# Exploring a minibinder's interface with a YNCE-like beta-propeller

The target is a YNCE-like beta-propeller domain-containing protein from the Bacillus cereus group.

Target sequence: MFTLDGTRAYVTNQNSNTVSVINTATNAVINTINVGTEPVGIDITPGGNLIYVVNKVSNNVSVINVATNTVIDTISVGLSPDQVTIIPDGTRAYVTNQASNTVSVIDIATNTVITNVPVGVAPTGIATGTICE

Starting minibinder: MKKKYKIEVKVKFPKKAKKPGYKQVKVTLPNGEEVYVVVIYFPKDKEVDALVFDKDGNLLAMYHQDKEGDIRLMDATVDFDFEVEVEEED

The predicted pose of the binder on its target:
Amino acid sequence: MFTLDGTRAYVTNQNSNTVSVINTATNAVINTINVGTEPVGIDITPGGNLIYVVNKVSNNVSVINVATNTVIDTISVGLSPDQVTIIPDGTRAYVTNQASNTVSVIDIATNTVITNVPVGVAPTGIATGTICE
Amino acid sequence: MKKKYKIEVKVKFPKKAKKPGYKQVKVTLPNGEEVYVVVIYFPKDKEVDALVFDKDGNLLAMYHQDKEGDIRLMDATVDFDFEVEVEEED
């Protein structure tokens, strides 16, 4: 994953529980950041100031400050999270929790889970899918 | 050639709600596959996020609808022709 100006890349290292910071001009590792256990998912805020790293085994999200390359927060989510997506206005992040079959909805301003939404539970509402050929 | 399956979802949320709410709908696609559409309504801003999951819990697509009703694709491994209508009820 690249910073907005393309000068840095952030790479998750699942086996070492770190994120490598790479200078894209030199391909050198310029920093190594300790995160949670088994980092997999990664995304950056639209403003380019924060990176969210999903730690699959420790069931949390590490929040990295891009300016300092330090973890400034850790957010507990559901079981076996694997993907994080930050919406374009930068106000919310969604973390899929595969083992608990939920999505954690994160408020980025506070780094708190607003709610955990179940997936695959019998619906209470009615909807139909139609197909466009 | 490539085709987008159409998904149309209509859900109801309480008119007086102050906190975000969610509803989930199971949709059977024409190829027989089932997907789960999670609709999250933010009543303060009158915005909607919609997430489409396969039967195994993998996220296929994510959509955002603003207060004017305009839908944007936020992320996708599979894109749909997606419409959502949220109705407030007493």
């Amino acid at each position: 994953m690249f910073t907005l100006d393309g000068t840095r890349a952030y790479v998750t290292n699942q086996n070492s529980n770190t994120v490598s910071v790479i200078n894209t001009a030199t391909n050198a590792v310029i920093n190594t950041i300790n995160v949670g256990t088994e980092p997999v998912g990664i995304d950056i805020t639209p403003g380019g100031n924060l990176i969210y790293v999903v730690n699959k085994v420790s069931n949390n999200v590490s929040v990295i400050n891009v300016a300092t390359n330090t973890v400034i927060d850790t957010i507990s989510v559901g079981l076996s999270p694997d993907q994080v997506t930050i919406i374009p206005d930068g106000t919310r992040a969604y973390v899929t929790n595969q083992a608990s079959n939920t999505v954690s909805v994160i408020d980025i301003a506070t780094n708190t889970v607003i709610t955990n939404v179940p997936v695959g539970v019998a619906p209470t509402g009615i909807a139909t899918g139609t197909i466009c050929e | 050639m490539k085709k987008k399956y159409k998904i149309e979802v209509k859900v109801k949320f309480p008119k007086k709600a102050k906190k975000p709410g969610y509803k989930q709908v199971k949709v059977t696609l024409p190829n027989g596959e089932e997907v789960y559409v999670v609709v999250i309504y933010f009543p303060k801003d009158k915005e909607v996020d919609a997430l489409v999951f396969d039967k195994d819990g993998n996220l296929l697509a994510m959509y955002h609808q603003d207060k004017e009703g305009d839908i944007r694709l936020m992320d996708a491994t599979v894109d749909f022709d997606f419409e959502v209508e949220v109705e407030e009820e007493d």

All structures and binding effects described here are computed rather than measured, and would need confirming by experiment.

## The target's C-terminal tail and the patch around Thr85

The first mutant changes binder lysine 6 to tyrosine and proline 30 to arginine, and the predicted interaction is essentially undisturbed. Tyr6 rests against target Glu133, while Arg30 trades the proline's contact with target Ile131 for a salt bridge to that same glutamate. An ion pair at a chain end may be too exposed to add much. The starting design remains the baseline, the best design so far, on which each new mutant is built.

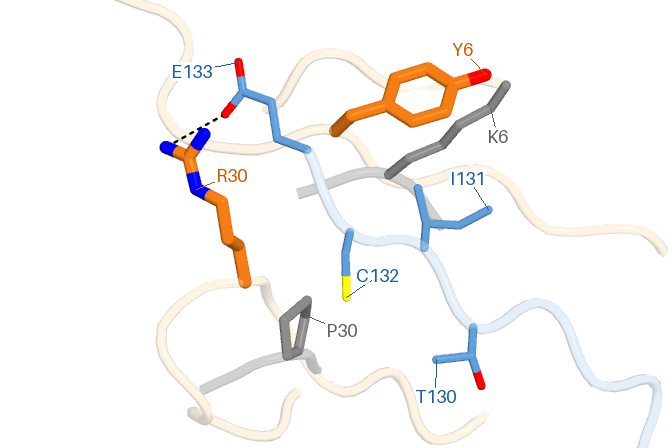
Lysine 6 to tyrosine and proline 30 to arginine beside target Thr130 through Glu133, with old side chains gray, new ones orange and target residues blue. These views use one predicted model apiece and draw its polar contacts as dashes; the description keeps to bonds found in a majority of the models.

Predicted binding by the mutant with tyrosine 36 to phenylalanine and methionine 62 to glutamine trails that of the baseline. Binder Tyr36 normally lies against target Gly120, and binder Met62 against target Thr85 and Tyr94. The mutant cannot be placed reliably on the target, so its contacts offer no explanation.

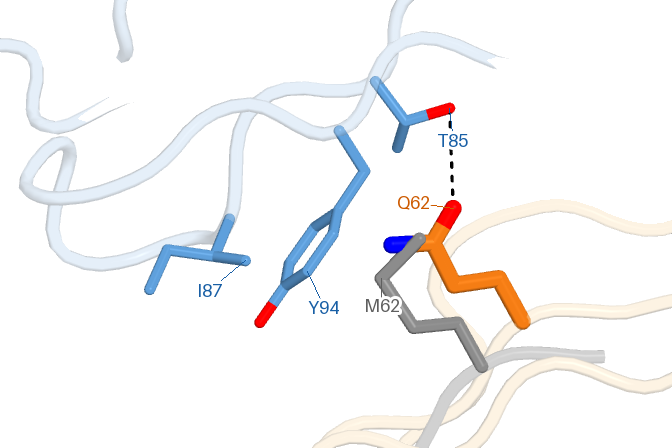
Methionine 62 to glutamine, with target Thr85, Ile87 and Tyr94.

Changing binder methionine 74 to valine yields a tighter predicted binder. The methionine touches target Ile87 and Pro88, whereas valine reaches only Pro88; elsewhere, binder Val25 picks up target Gly125. Beta-branched residues suit strands, so valine may help by steadying the binder's sheet. This mutant becomes the baseline.

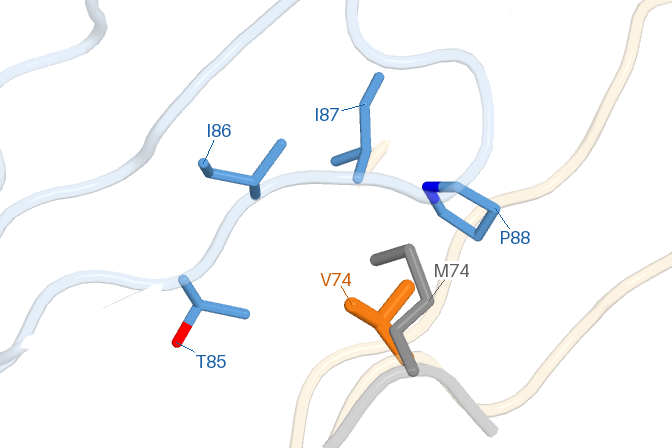
Methionine 74 to valine, beside target Thr85 through Pro88.

Substituting methionine 1 to asparagine and valine 9 to isoleucine leaves computed affinity about where it was. The binder's first residue lets go of target Glu133, while the longer Ile9 reaches target Ala127. These small changes may cancel, or neither may matter, and they are not kept.

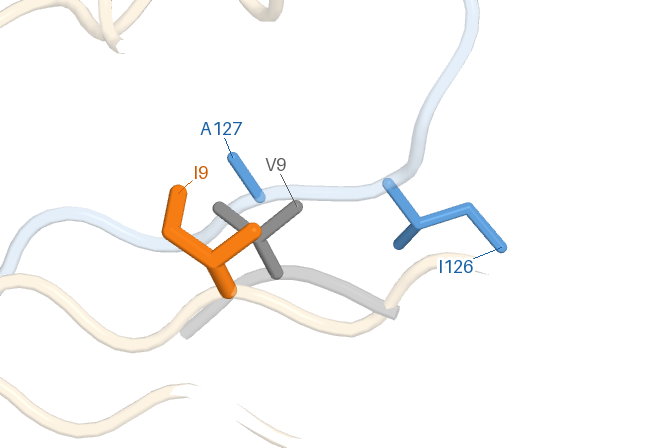
Valine 9 to isoleucine, near target Ile126 and Ala127.

After tyrosine 5 to phenylalanine, modelled binding is on par with the baseline. Binder Tyr5 leans on target Thr130 and Ile131, while phenylalanine only grazes target Cys132. Giving up that packing costs little, which suggests this tail contact contributes little. The baseline keeps its tyrosine.

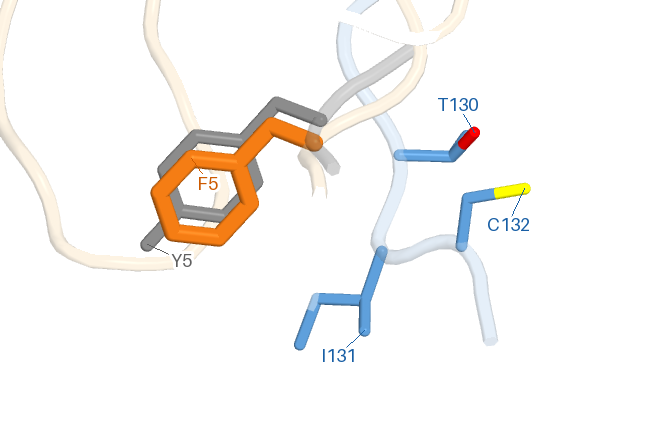
Tyrosine 5 to phenylalanine, with target Thr130, Ile131 and Cys132.

## The target's Gly120 loop and Arg92 strand

Given glutamine 24 to lysine, asparagine 58 to lysine and leucine 59 to aspartate, binding is expected to diminish. Binder Gln24 hydrogen bonds to the backbone of target Gly120 and Val121 while nestling against Val119 and Ala122. Lysine keeps the Gly120 bond but otherwise shifts to target Pro123. Binder Asp59 gives up the leucine's packing on target Thr96, and Lys58 finds no lasting partner. Binder Tyr36 and Phe53 also lose target Gly120 and Val103, respectively, so the damage could have several sources.

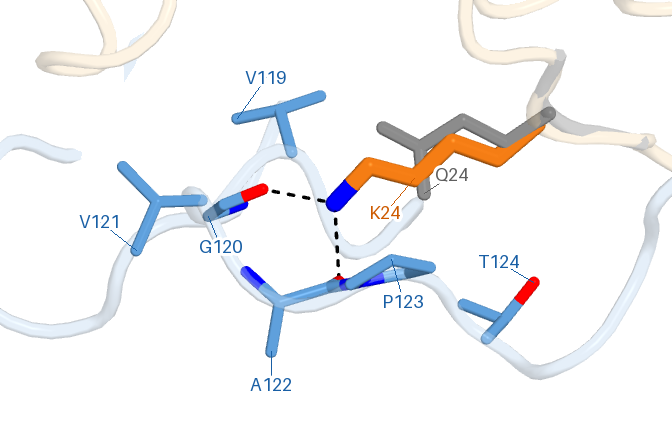
Glutamine 24 to lysine along target Val119 through Thr124, with the old binder overlaid on the new pose.

Due to a lone substitution, aspartate 49 to arginine, the predicted interaction is severely undermined. Binder Asp49 forms a salt bridge with target Arg92, and both hydrogen bonds to and packs against target Tyr94. With arginine there, no dependable bound arrangement emerges. The likely cause is that a compact negative partner for Arg92 becomes a bulky positive group that repels it.

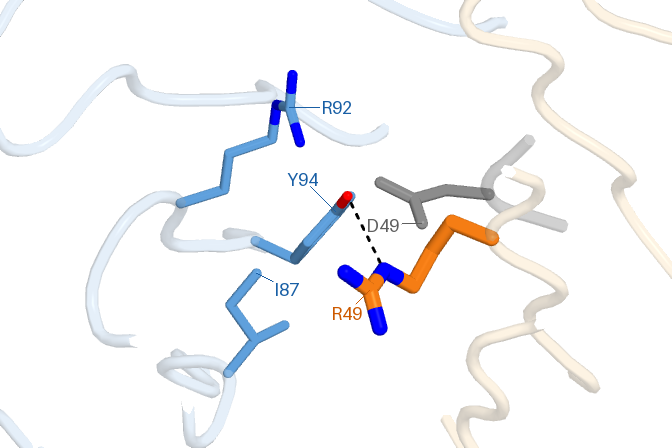
Aspartate 49 to arginine, with target Ile87, Arg92 and Tyr94.

Modelled binding by the mutant carrying glutamine 24 to methionine, aspartate 45 to arginine and aspartate 81 to asparagine falls short of the baseline. Binder Met24 touches target Pro123 but has no amide to bond with the loop's backbone. Binder Arg45 gains a salt bridge to target Asp89, yet sits near the like charge of target Arg92, and binder Asn81 loses the aspartate's contact with target Cys132. The missing hydrogen bonds are a plausible cause, though not an isolated one.

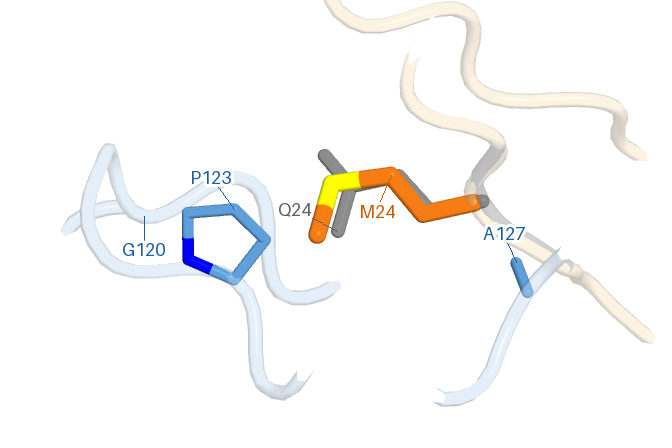
Glutamine 24 to methionine near target Gly120, Pro123 and Ala127, with the old binder overlaid on the new pose.

## The binder's first strand and the face of its sheet

Isoleucine 7 to serine and glutamate 8 to leucine, applied together, yield a looser predicted binder. Both original residues merely brush the target around Thr128, as does Ser7. Binder Leu8 and Lys10 now make backbone hydrogen bonds with target Thr128 and Ile126, respectively, so the contacts do not explain the decline. One possibility is that serine supports the binder's strand less well than isoleucine.

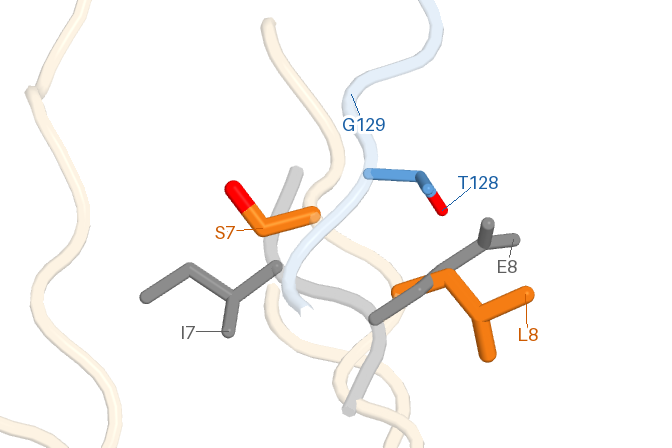
Isoleucine 7 to serine and glutamate 8 to leucine, beside target Thr128 and Gly129.

The combination of proline 20 to isoleucine, leucine 51 to threonine and valine 74 to leucine badly compromises computed affinity. In the baseline, binder Pro20 meets target Ile114, Leu51 covers target Tyr94 and Val103, and Val74 meets target Pro88. The mutant has no trustworthy pose. A smaller, more polar threonine would probably cover the Tyr94 patch poorly, but the other substitutions may share the blame.

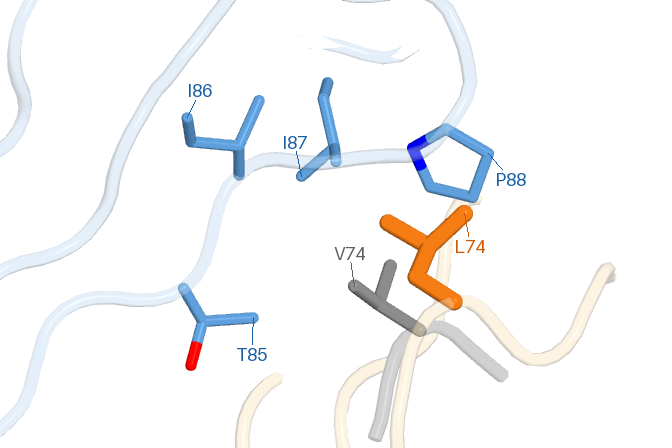
Valine 74 to leucine, with target Thr85 through Pro88.

After methionine 1 to glutamate, tyrosine 22 to glutamate and leucine 51 to asparagine, predicted binding is far worse than the baseline's. Again, the binder's placement is uncertain. Binder Tyr22 ordinarily lies across target Val117 and Pro118, a nonpolar surface ill suited to a carboxylate, and Glu1 could repel target Glu133, which the methionine touches. Both mutants with a polar residue at binder position 51 fare very poorly, hinting that it should stay hydrophobic.

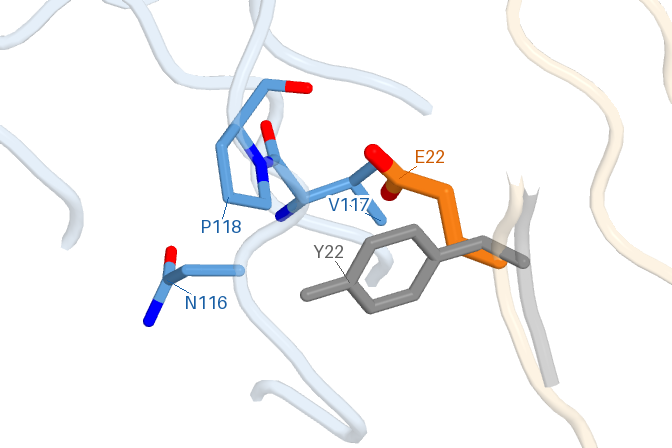
Tyrosine 22 to glutamate near target Asn116, Val117 and Pro118, with the mutant overlaid on the earlier design's pose.

## Around target Thr85 and the flanking loops

Given tyrosine 36 to phenylalanine and aspartate 75 to methionine, binding is expected to improve. Binder Phe36 sits on target Gly120 as tyrosine does, so that contact needs no hydroxyl. Binder Asp75 only skims target Gln83 and Thr85, whereas Met75 settles against Thr85. Exchanging a charge for nonpolar packing may account for the gain, although the two effects cannot be separated. Both substitutions enter the baseline.

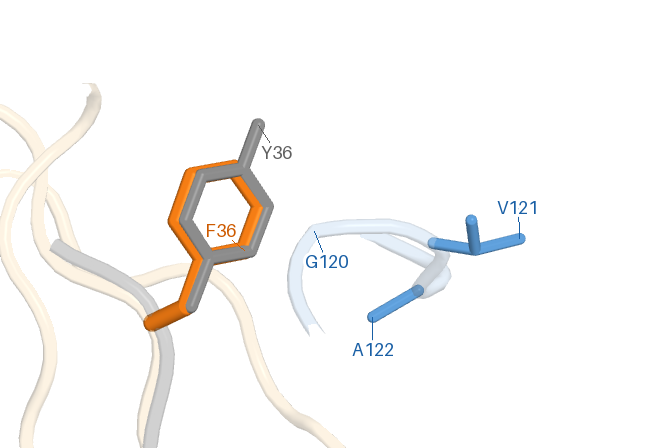
Tyrosine 36 to phenylalanine, with target Gly120, Val121 and Ala122.

With proline 20 to arginine, glutamate 47 to proline and leucine 59 to phenylalanine, the modelled interaction is greatly weakened. Some contacts grow: binder Arg20 hydrogen bonds to the backbone of target Ile114, and Phe59 touches target Gln83 as well as Thr96. However, binder Glu47's salt bridge to target Arg92 disappears. Proline also lacks a backbone amide hydrogen and may distort the strand carrying binder Asp49 and Leu51, which could outweigh those gains.

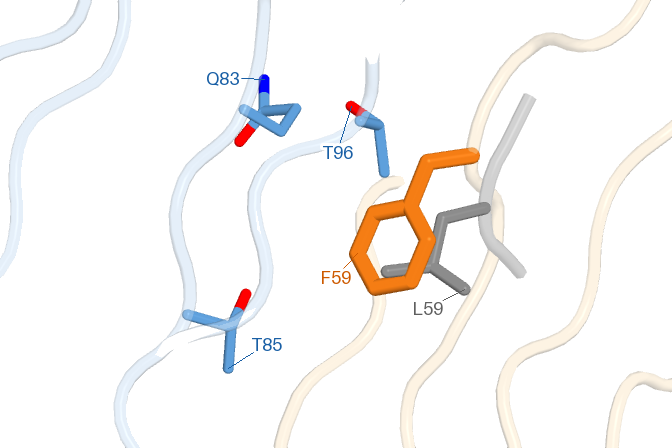
Leucine 59 to phenylalanine, with target Gln83, Thr85 and Thr96.

Predicted binding by the mutant with glutamate 8 to serine, aspartate 45 to glutamate and methionine 62 to glutamine surpasses that of the baseline. Binder Gln62 exchanges the methionine's packing on target Thr85 and Tyr94 for a hydrogen bond to Thr85. Binder His64 gains target Ile87 and Pro88 as binder Val74 loses Pro88. Ser8 and Glu45 hardly reach the target, making Gln62 the likeliest contributor, and all three are carried forward.

The baseline now holds both Phe36 and Gln62, the pair that lowers predicted binding in the starting design. Their effect apparently depends on the surrounding sequence, perhaps the changes at binder positions 74 and 75.

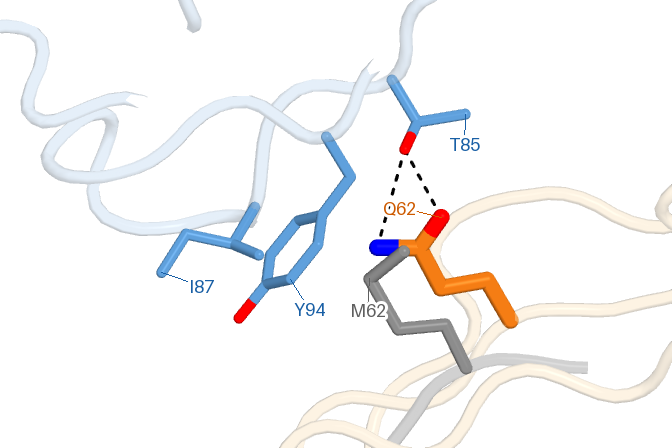
Methionine 62 to glutamine, beside target Thr85, Ile87 and Tyr94.

Changing glutamine 24 to isoleucine and glutamine 62 back to methionine yields a looser binder in the prediction. Binder Ile24 loses the glutamine's packing on target Val119 and its hydrogen bond to Gly120, and binder Phe36 also slips off that glycine. Binder Met62 regains its old packing but forfeits the bond to target Thr85. Either lost hydrogen bond could matter, and both glutamines stay.

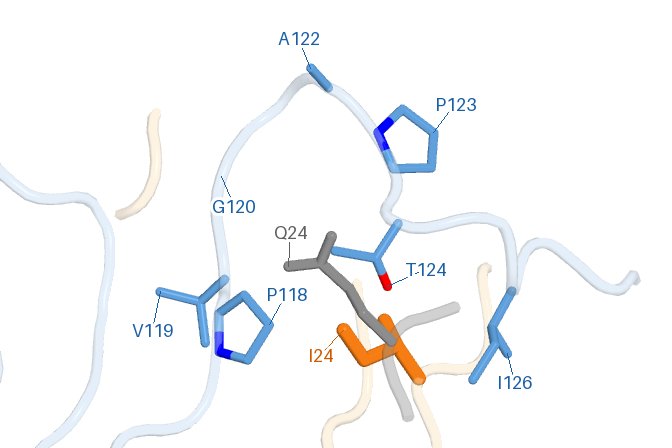
Glutamine 24 to isoleucine, with target residues including Pro118, Val119, Gly120 and Ile126.

## The binder's outlying loops

Substituting lysine 2 to serine and lysine 16 to asparagine spares predicted affinity. Neither binder position holds a lasting contact with the target before or after, which fits the lack of any clear effect. The baseline is unchanged.

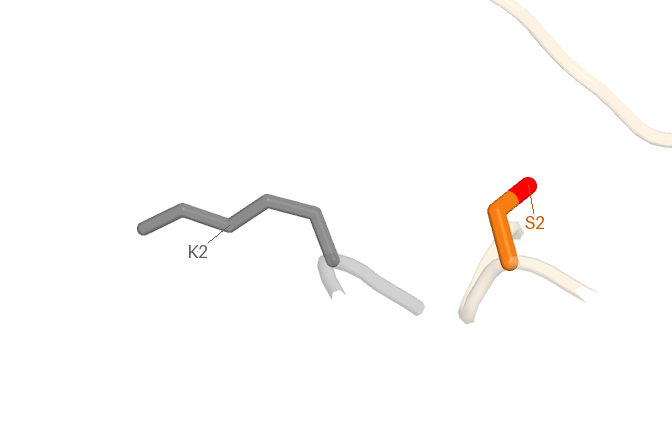
Lysine 2 to serine, with the old binder overlaid on the new pose and no target residue near enough to draw.

## What this target wants from a binder

The best design combines glutamate 8 to serine, tyrosine 36 to phenylalanine, aspartate 45 to glutamate, methionine 62 to glutamine, methionine 74 to valine and aspartate 75 to methionine. It is predicted to bind far better than the starting design, with a confidently modelled interface.

Final sequence: MKKKYKISVKVKFPKKAKKPGYKQVKVTLPNGEEVFVVVIYFPKEKEVDALVFDKDGNLLAQYHQDKEGDIRLVMATVDFDFEVEVEEED

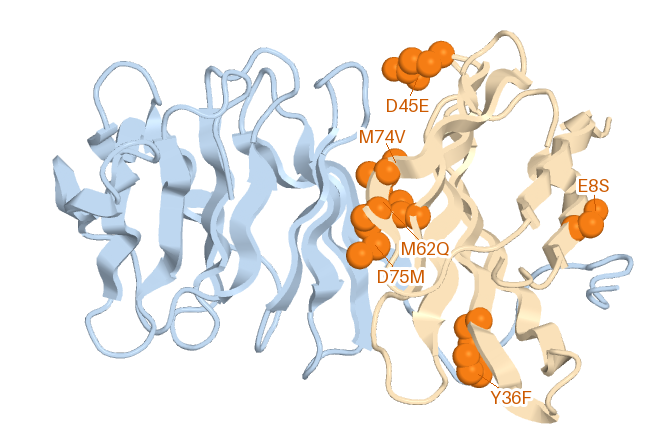
The whole final complex, with the target pale blue, the binder pale orange and side chains that differ from the start as orange spheres.

The predictions favor a hydrophobic sheet face with well-placed polar anchors. The clearest anchor is binder Asp49, a short acidic side chain engaging target Arg92 and Tyr94, supported by binder Glu47. Around it, nonpolar binder Ile40, Leu51 and Phe53 cover the target surface spanning Tyr94, Val103, Val117 and Val119, while the ring of binder Tyr22 rests on target Val117 and Pro118.

At the target's Gly120 loop, the predictions favor an aromatic ring at binder position 36 and glutamine at 24. Every mutant replacing that glutamine does worse, though each carries other substitutions too. Near target Thr85 and Pro88, they favor valine at binder position 74, the only gain traced to a single substitution, and in that setting methionine at 75 and a hydrogen-bonding glutamine at 62.

The predictions argue against a positive charge at binder position 49 and, less directly, against proline at 47, polar residues at 51 and an acid at 22. Reworking contacts with the target's C-terminal tail offers little, and added contacts alone are no assurance of better predicted binding.